Engineer: The target is a DUF6318 domain-containing protein from Actinomycetaceae, possibly just one domain of it: MSEDSVAGAIAAGQYLFTLLDYATITGDIAPLSPLAGEQCDWCQHQIAKREETDFRPRQATVFSFSDARGRWNDPIAAYTVQFSVSHPPNPVMNRKGAEKTDRAEEFFVTMRIFRSGSNWIVDAVGMNDDILDGGV

The starting nanobody, numbered sequentially along the chain, is: QVQLVESGGGLVQAGGSLRLSCAASGITSRLYYMGWYRQAPGKERELVAGIPIGRGKTYYADSVKGRFTISRDNAKNTVYLQMNSLKPEDTAVYYCAAISANSVDKYYWGQGTQVTVSS

Modelled complex:
Amino acid sequence: MSEDSVAGAIAAGQYLFTLLDYATITGDIAPLSPLAGEQCDWCQHQIAKREETDFRPRQATVFSFSDARGRWNDPIAAYTVQFSVSHPPNPVMNRKGAEKTDRAEEFFVTMRIFRSGSNWIVDAVGMNDDILDGGV
Amino acid sequence: QVQLVESGGGLVQAGGSLRLSCAASGITSRLYYMGWYRQAPGKERELVAGIPIGRGKTYYADSVKGRFTISRDNAKNTVYLQMNSLKPEDTAVYYCAAISANSVDKYYWGQGTQVTVSS
Repeated sequence: MSEDSVAGAIAAGQYLFTLLDYATITGDIAPLSPLAGEQCDWCQHQIAKREETDFRPRQATVFSFSDARGRWNDPIAAYTVQFSVSHPPNPVMNRKGAEKTDRAEEFFVTMRIFRSGSNWIVDAVGMNDDILDGGV
Repeated sequence: QVQLVESGGGLVQAGGSLRLSCAASGITSRLYYMGWYRQAPGKERELVAGIPIGRGKTYYADSVKGRFTISRDNAKNTVYLQMNSLKPEDTAVYYCAAISANSVDKYYWGQGTQVTVSS
């Protein structure tokens, strides 16, 4: 059962990163298409990177999420959600097969997400945007 | 970057009408939303009316329903606020606001236009 709620929107936003990690491991971007809105430039860029002819599947990024918050924006009929995303250092391979280690990172994401029928659509993603005011 | 220019404000007697215009320029991607806000002296800025360009529904604050109509002209990237049956409590600076499709919850604001309704 899918809920049209702030909690549901947060879960959908975090699930996008889970599907990005799945695509990184497997090369399979098909699960992203229903969730990643056509108007989401960031989303479409992530898909395009994984469709490049020299893309090589690699070790999972292992995303962790924290500090989730969100609100409904009535005039635009969409949720704005925010959370921190982190991952540990990961070994990666470049296009030439040379191994290197990605460093640990933490970044703050903001997303515009809406419900369309029974589906969630991520309409925009921003990085390190201003923190939503929880009370206002 | 997106620039918003309001016009059409002025002094009007109670019961009168005004039509505000907001022209958007500097657009490198489509707009997602445009709206009108107002701020009276000593009060918080409040949403008056909003019109989605993408998805959503036209919105009106309860205090203006039936009196104000928001509309837009897609060819000109212009939004209008038709204000009828004006009351002294409608006196405020009226601001146009917009969100572009590439922004998440970041508003662009105009300079504002004064509306004064005398009794």

Analyst: Every structure and binding outcome here is predicted by computer, not measured.

Engineer: The first trial is R30G/Y33W, in the nanobody's CDR1. What do the old residues touch, and what happens?

Analyst: The starting design has no reliable placement on the target, so I can't assign them contacts. Computed binding stays about level. Removing a positive side chain and enlarging an aromatic ring leaves the pose unsettled.

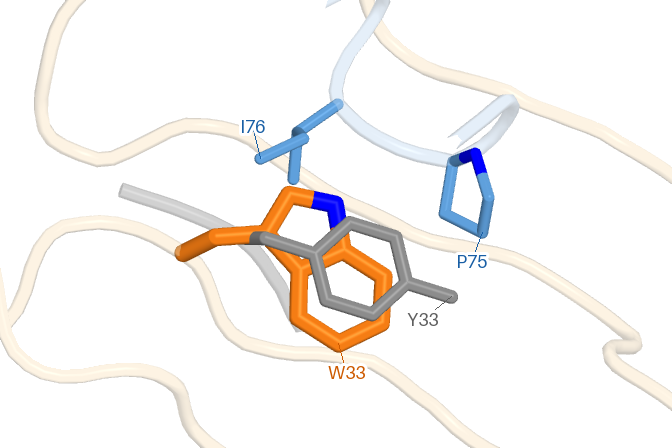
Y33W near target P75 and I76, with the old side chain gray, the new one orange and target residues blue. Throughout, dashed lines are the polar contacts of just the one model drawn; the text counts only contacts that most of the models share.

Engineer: What about R30N alone, swapping that arginine for a short, neutral amide?

Analyst: The predicted effect is negative. Neither version docks convincingly, so contacts can't explain the drop. Lost charge alone is a weak explanation, since glycine removes it too.

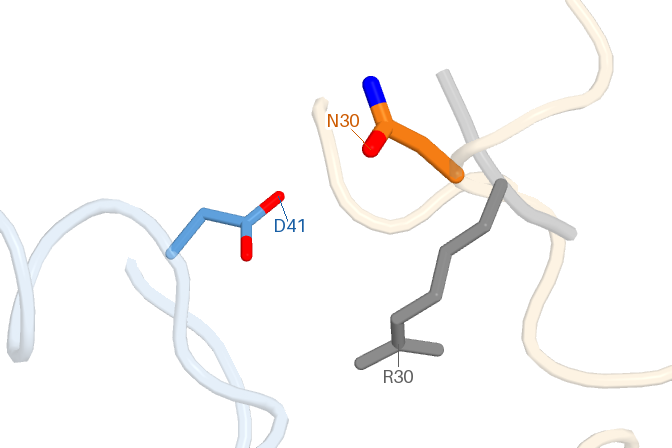
R30N near target D41, with the old binder laid onto the new pose.

Engineer: And Y33Q, replacing the CDR1 ring with a flexible polar side chain?

Analyst: It comes out roughly even in the prediction. The pose remains uncertain, so this says little about what position 33 prefers.

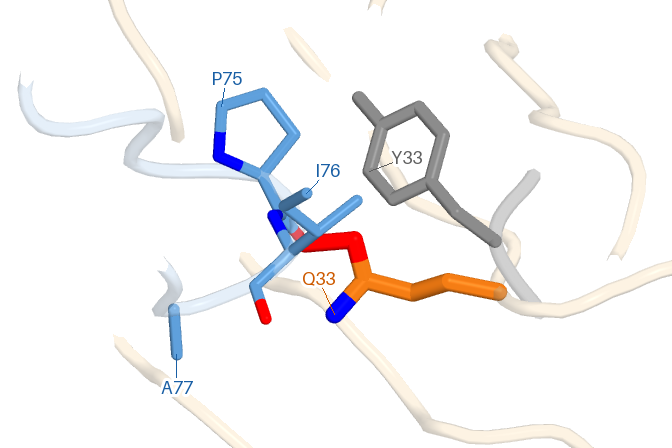
Y33Q with target P75, I76 and A77.

Engineer: Next is R55K/S100T, in CDR2 and CDR3, where the old residues also have no known partners.

Analyst: Predicted affinity hardly moves. Both substitutions are conservative, keeping a positive charge and a hydroxyl respectively, and no dependable pose emerges.

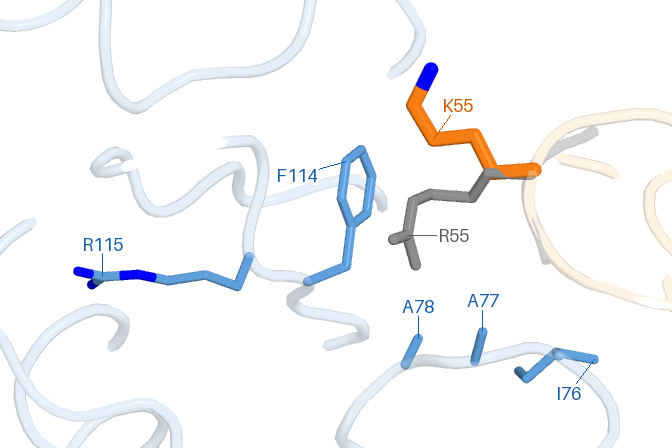
R55K with target I76, A77, A78, F114 and R115.

Engineer: Y32W/A101W puts tryptophans into CDR1 and CDR3 of the same unplaced starting design. How does it fare?

Analyst: It is a poorer predicted binder, still without a clear placement. The added bulk may be hard to accommodate, but I can't separate the two substitutions.

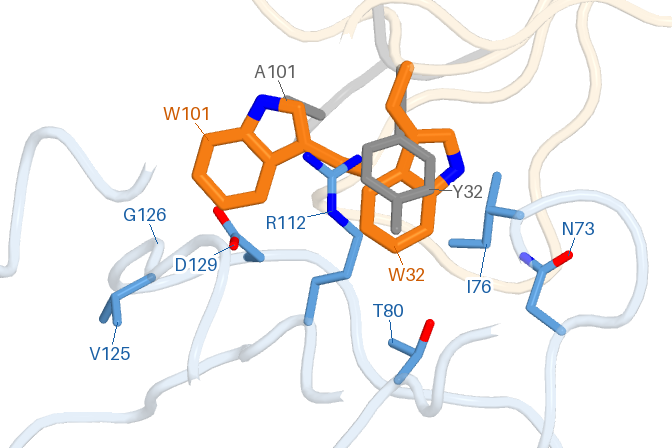
Y32W/A101W with target N73, I76, T80, R112, V125, G126 and D129, the old binder laid onto the new pose.

Engineer: G54R gives a CDR2 glycine, with no assigned contacts, a long charged side chain. What follows?

Analyst: Computed binding goes up, and this becomes the parent. There is now a credible pose, with R54 hydrogen-bonding to and resting against Q39 in a target loop. Arginine's reach and hydrogen-bond donors probably supply an anchor that glycine cannot.

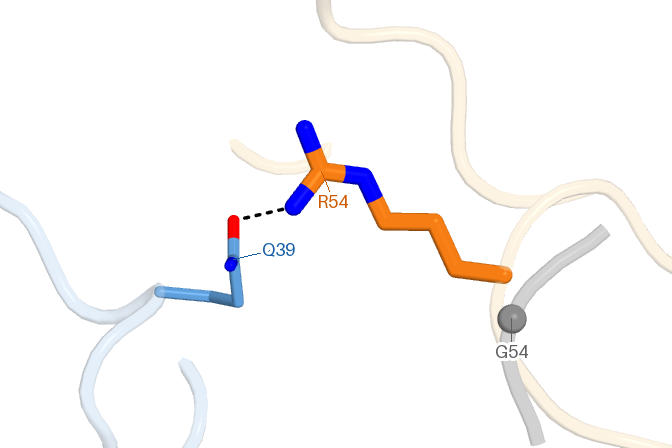
G54R with target Q39.

Engineer: On that parent, what does D105I do? What is this CDR3 aspartate near?

Analyst: It only grazes target T80 and L132. With isoleucine, predicted affinity falls sharply and the pose becomes unreliable. Such light contacts don't explain so large a loss, though a hydrophobic side chain may be unwelcome at this spot.

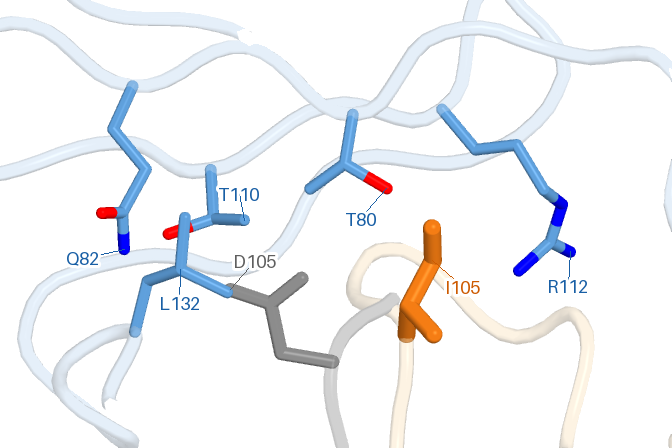
D105I with target T80, Q82, T110, R112 and L132, the variant laid onto the earlier design's pose.

Engineer: How about its neighbor, K106N?

Analyst: K106 has no consistent partner on the target. The predicted effect is neutral, so the parent keeps lysine. The asparagine just brushes target D129, suggesting a position at the fringe of the interface.

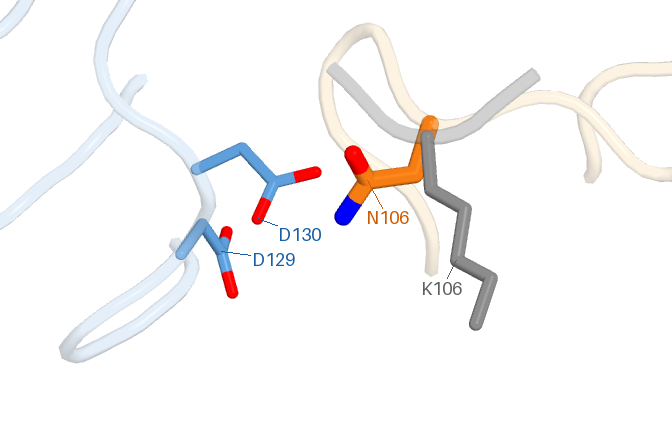
K106N with target D129 and D130.

Engineer: Back in CDR1, what about Y32T?

Analyst: The parent's Y32 lies against target I76 and R112 and hydrogen-bonds to target D123. The variant comes out behind in the prediction, with no trustworthy pose. Threonine keeps a hydroxyl, but likely lacks the reach and flat surface needed to span those residues.

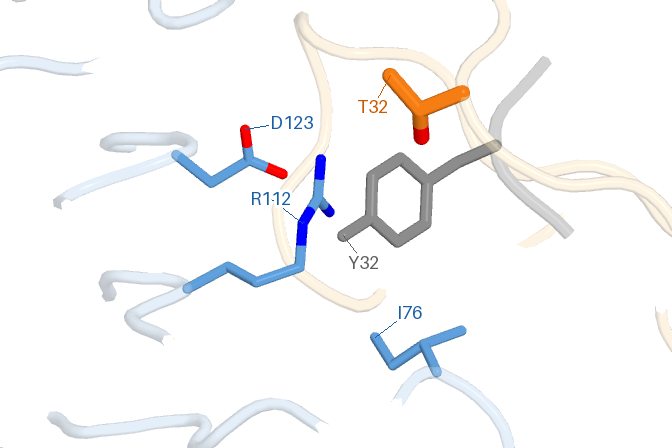
Y32T with target I76, R112 and D123.

Engineer: Y32F/R55P keeps that ring without its hydroxyl and puts proline in CDR2. What is at stake?

Analyst: Besides Y32's contacts, R55 hydrogen-bonds to the backbone of target A77 and leans on target F114. Computed binding goes down, and the placement turns uncertain. Both substitutions remove hydrogen-bonding groups, and proline also constrains the loop, so either could be responsible.

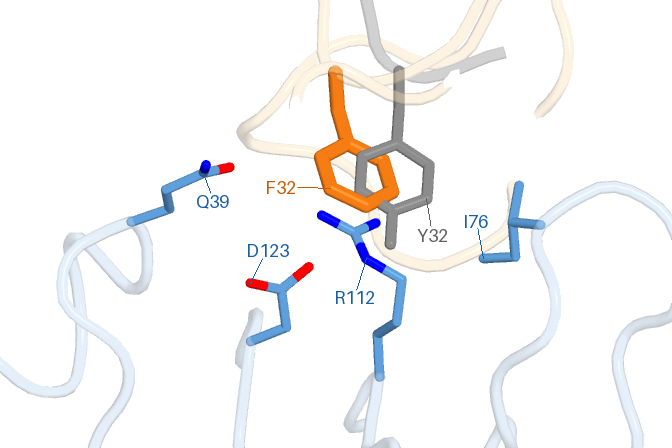
Y32F with target Q39, I76, R112 and D123.

Engineer: And K57L, also in CDR2?

Analyst: K57 forms a salt bridge with target D74, and its backbone hydrogen-bonds to that of target P75. Predicted affinity is essentially unchanged, so the parent stands. Leucine loses the salt bridge but keeps the backbone bond, while binder D105 gains a hydrogen bond to target N73. The charge seems dispensable, or the new bond compensates.

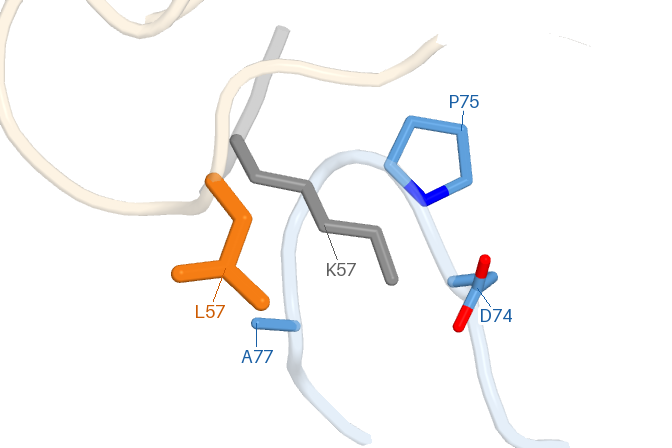
K57L with target D74, P75 and A77.

Engineer: What happens next door with G56W?

Analyst: G56 makes only faint contact with target P75, I76 and A77. The predicted effect is negative, and the nanobody no longer has a well-defined position. There may be no room for an indole so close to the target, or the CDR2 turn may need glycine's flexibility.

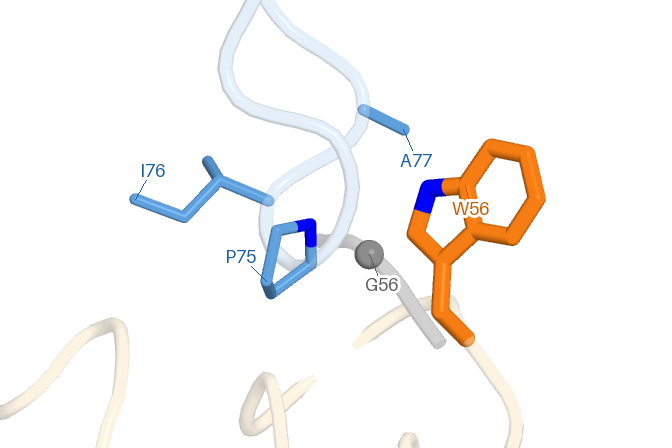
G56W with target P75, I76 and A77, the variant laid onto the earlier design's pose.

Engineer: S103A removes a hydroxyl in CDR3. Does it matter?

Analyst: The serine makes glancing contact with target R112. The alanine version is a better predicted binder and becomes the parent, now carrying G54R/S103A. A103 hydrogen-bonds through its backbone to R112. Since a methyl group makes no hydrogen bonds, I infer that it helps the loop settle where its main chain can.

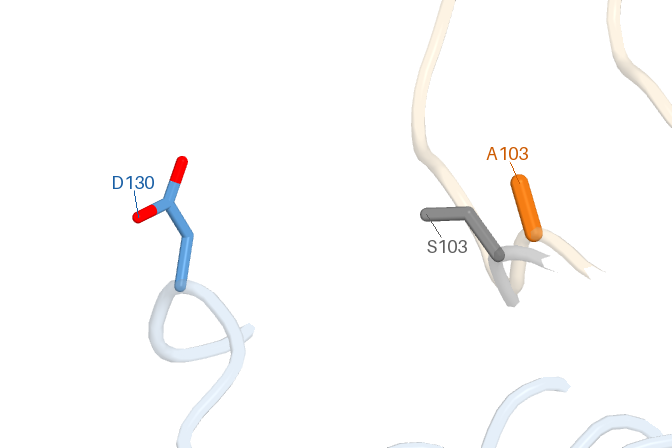
S103A with target D130.

Engineer: Now D105I again, on this parent. Are the aspartate's surroundings the same?

Analyst: Here D105 forms a salt bridge with target R71 and sits against target T80. Predicted affinity falls, and the aspartate stays. I105 nestles against target T80 and I131, and binder V104 gains a backbone hydrogen bond to target R112. But binder A101 loses its backbone bond to R112, K57 loses its backbone bond to target P75, and Y59 comes off that proline. Isoleucine apparently finds local packing at the expense of the wider fit.

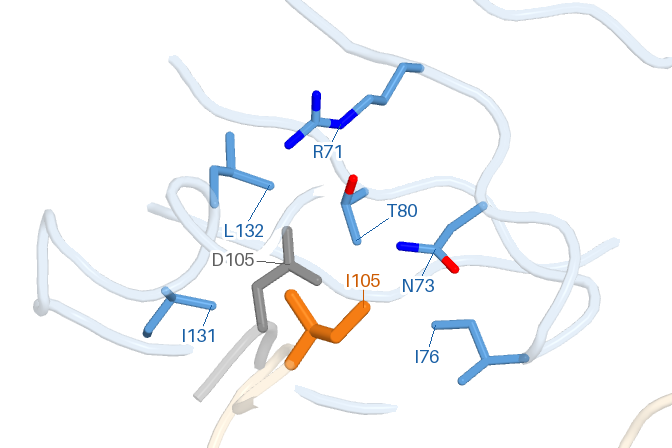
D105I with target R71, N73, I76, T80, I131 and L132.

Engineer: What about Y32A, cutting the CDR1 tyrosine back to a methyl?

Analyst: Y32 still covers target I76 and R112 and hydrogen-bonds to target D123. Computed binding goes down steeply, leaving no convincing pose. Alanine offers neither ring nor hydroxyl, and together with the threonine result this suggests that tyrosine is a central anchor.

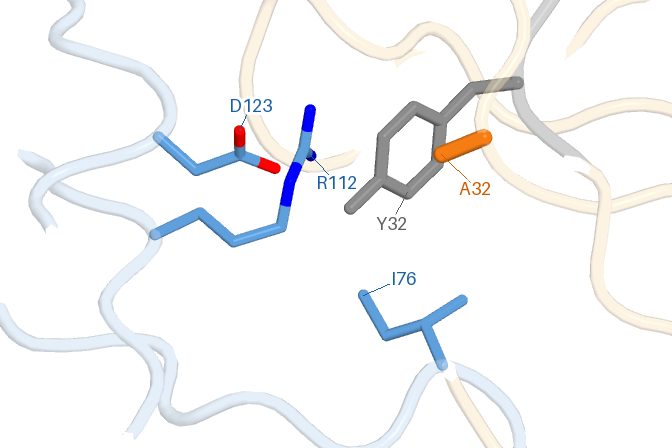
Y32A with target I76, R112 and D123.

Engineer: P52V/D105T changes CDR2 and CDR3 together. How does that go?

Analyst: P52 has no persistent target contact, while D105 has its salt bridge to target R71 and its packing against T80. The variant comes out far ahead in the prediction and becomes the parent. V52 now presses on target I76, and T105 lightly touches target T80, T110 and D129.

The rest of the interface shifts too. Binder Y32 trades its hydrogen bond to target D123 for one to the I76 backbone, K57 settles against target A77, and Y59 against target D74. Binder Y33 leaves target P75, and R54 loses its hydrogen bond to target Q39.

Valine plausibly improves the hydrophobic fit around I76, while threonine, smaller and more polar than isoleucine, may suit position 105. The R71 salt bridge is evidently not essential, but neither substitution can be credited alone.

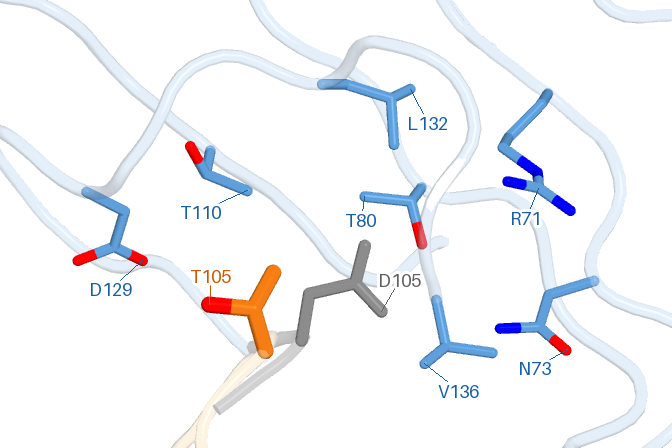
D105T with target R71, N73, T80, T110, D129, L132 and V136.

Engineer: Which design is best overall?

Analyst: The one carrying P52V/G54R/S103A/D105T, a far better predicted binder than the start, with a confidently modelled interface: QVQLVESGGGLVQAGGSLRLSCAASGITSRLYYMGWYRQAPGKERELVAGIVIRRGKTYYADSVKGRFTISRDNAKNTVYLQMNSLKPEDTAVYYCAAISANAVTKYYWGQGTQVTVSS

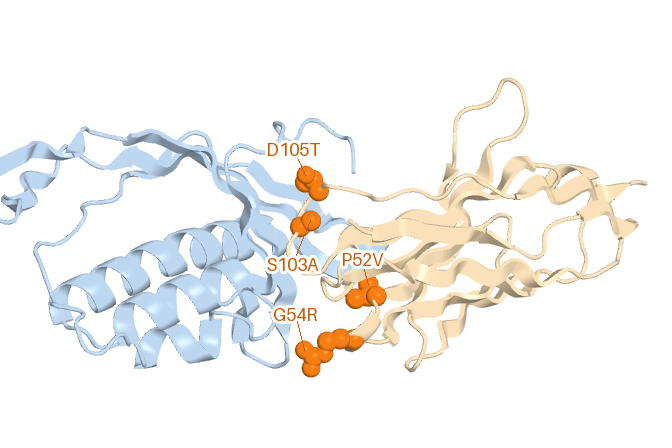
The final complex, with the target pale blue, the binder pale orange and side chains that differ from the start as orange spheres.

Engineer: So what does this target want from a binder?

Analyst: The predictions favor hydrophobic and aromatic cover over the target's helical stretch from D74 to I76. Binder Y32, Y33 and V52 gather around I76, while Y59 and framework L47 meet P75. Tyrosine at 32 has the strongest support: it also packs against target R112 and D123, and every variant replacing it does worse.

On the target's strands, the predictions favor small side chains at binder 101 and 103, whose backbones hydrogen-bond to R112. Beside them, hydrophobic V104 lies across target T110, M111, R112, A124 and V125, and binder Y107 meets target V136, though no trial varies either.

Long, positive side chains hold the edges. Binder R30 hydrogen-bonds to target Q39 and forms a salt bridge with D41, R54 rests on Q39, and R55 reaches the target's A77 backbone and F114. Charge looks optional at binder 57 and 106, and the best design has a small, neutral, polar residue at 105.

The predictions argue against shrinking Y32, putting tryptophan at 56 or placing isoleucine at 105. More tentatively, they disfavor asparagine at 30 and the pairs Y32W/A101W and Y32F/R55P.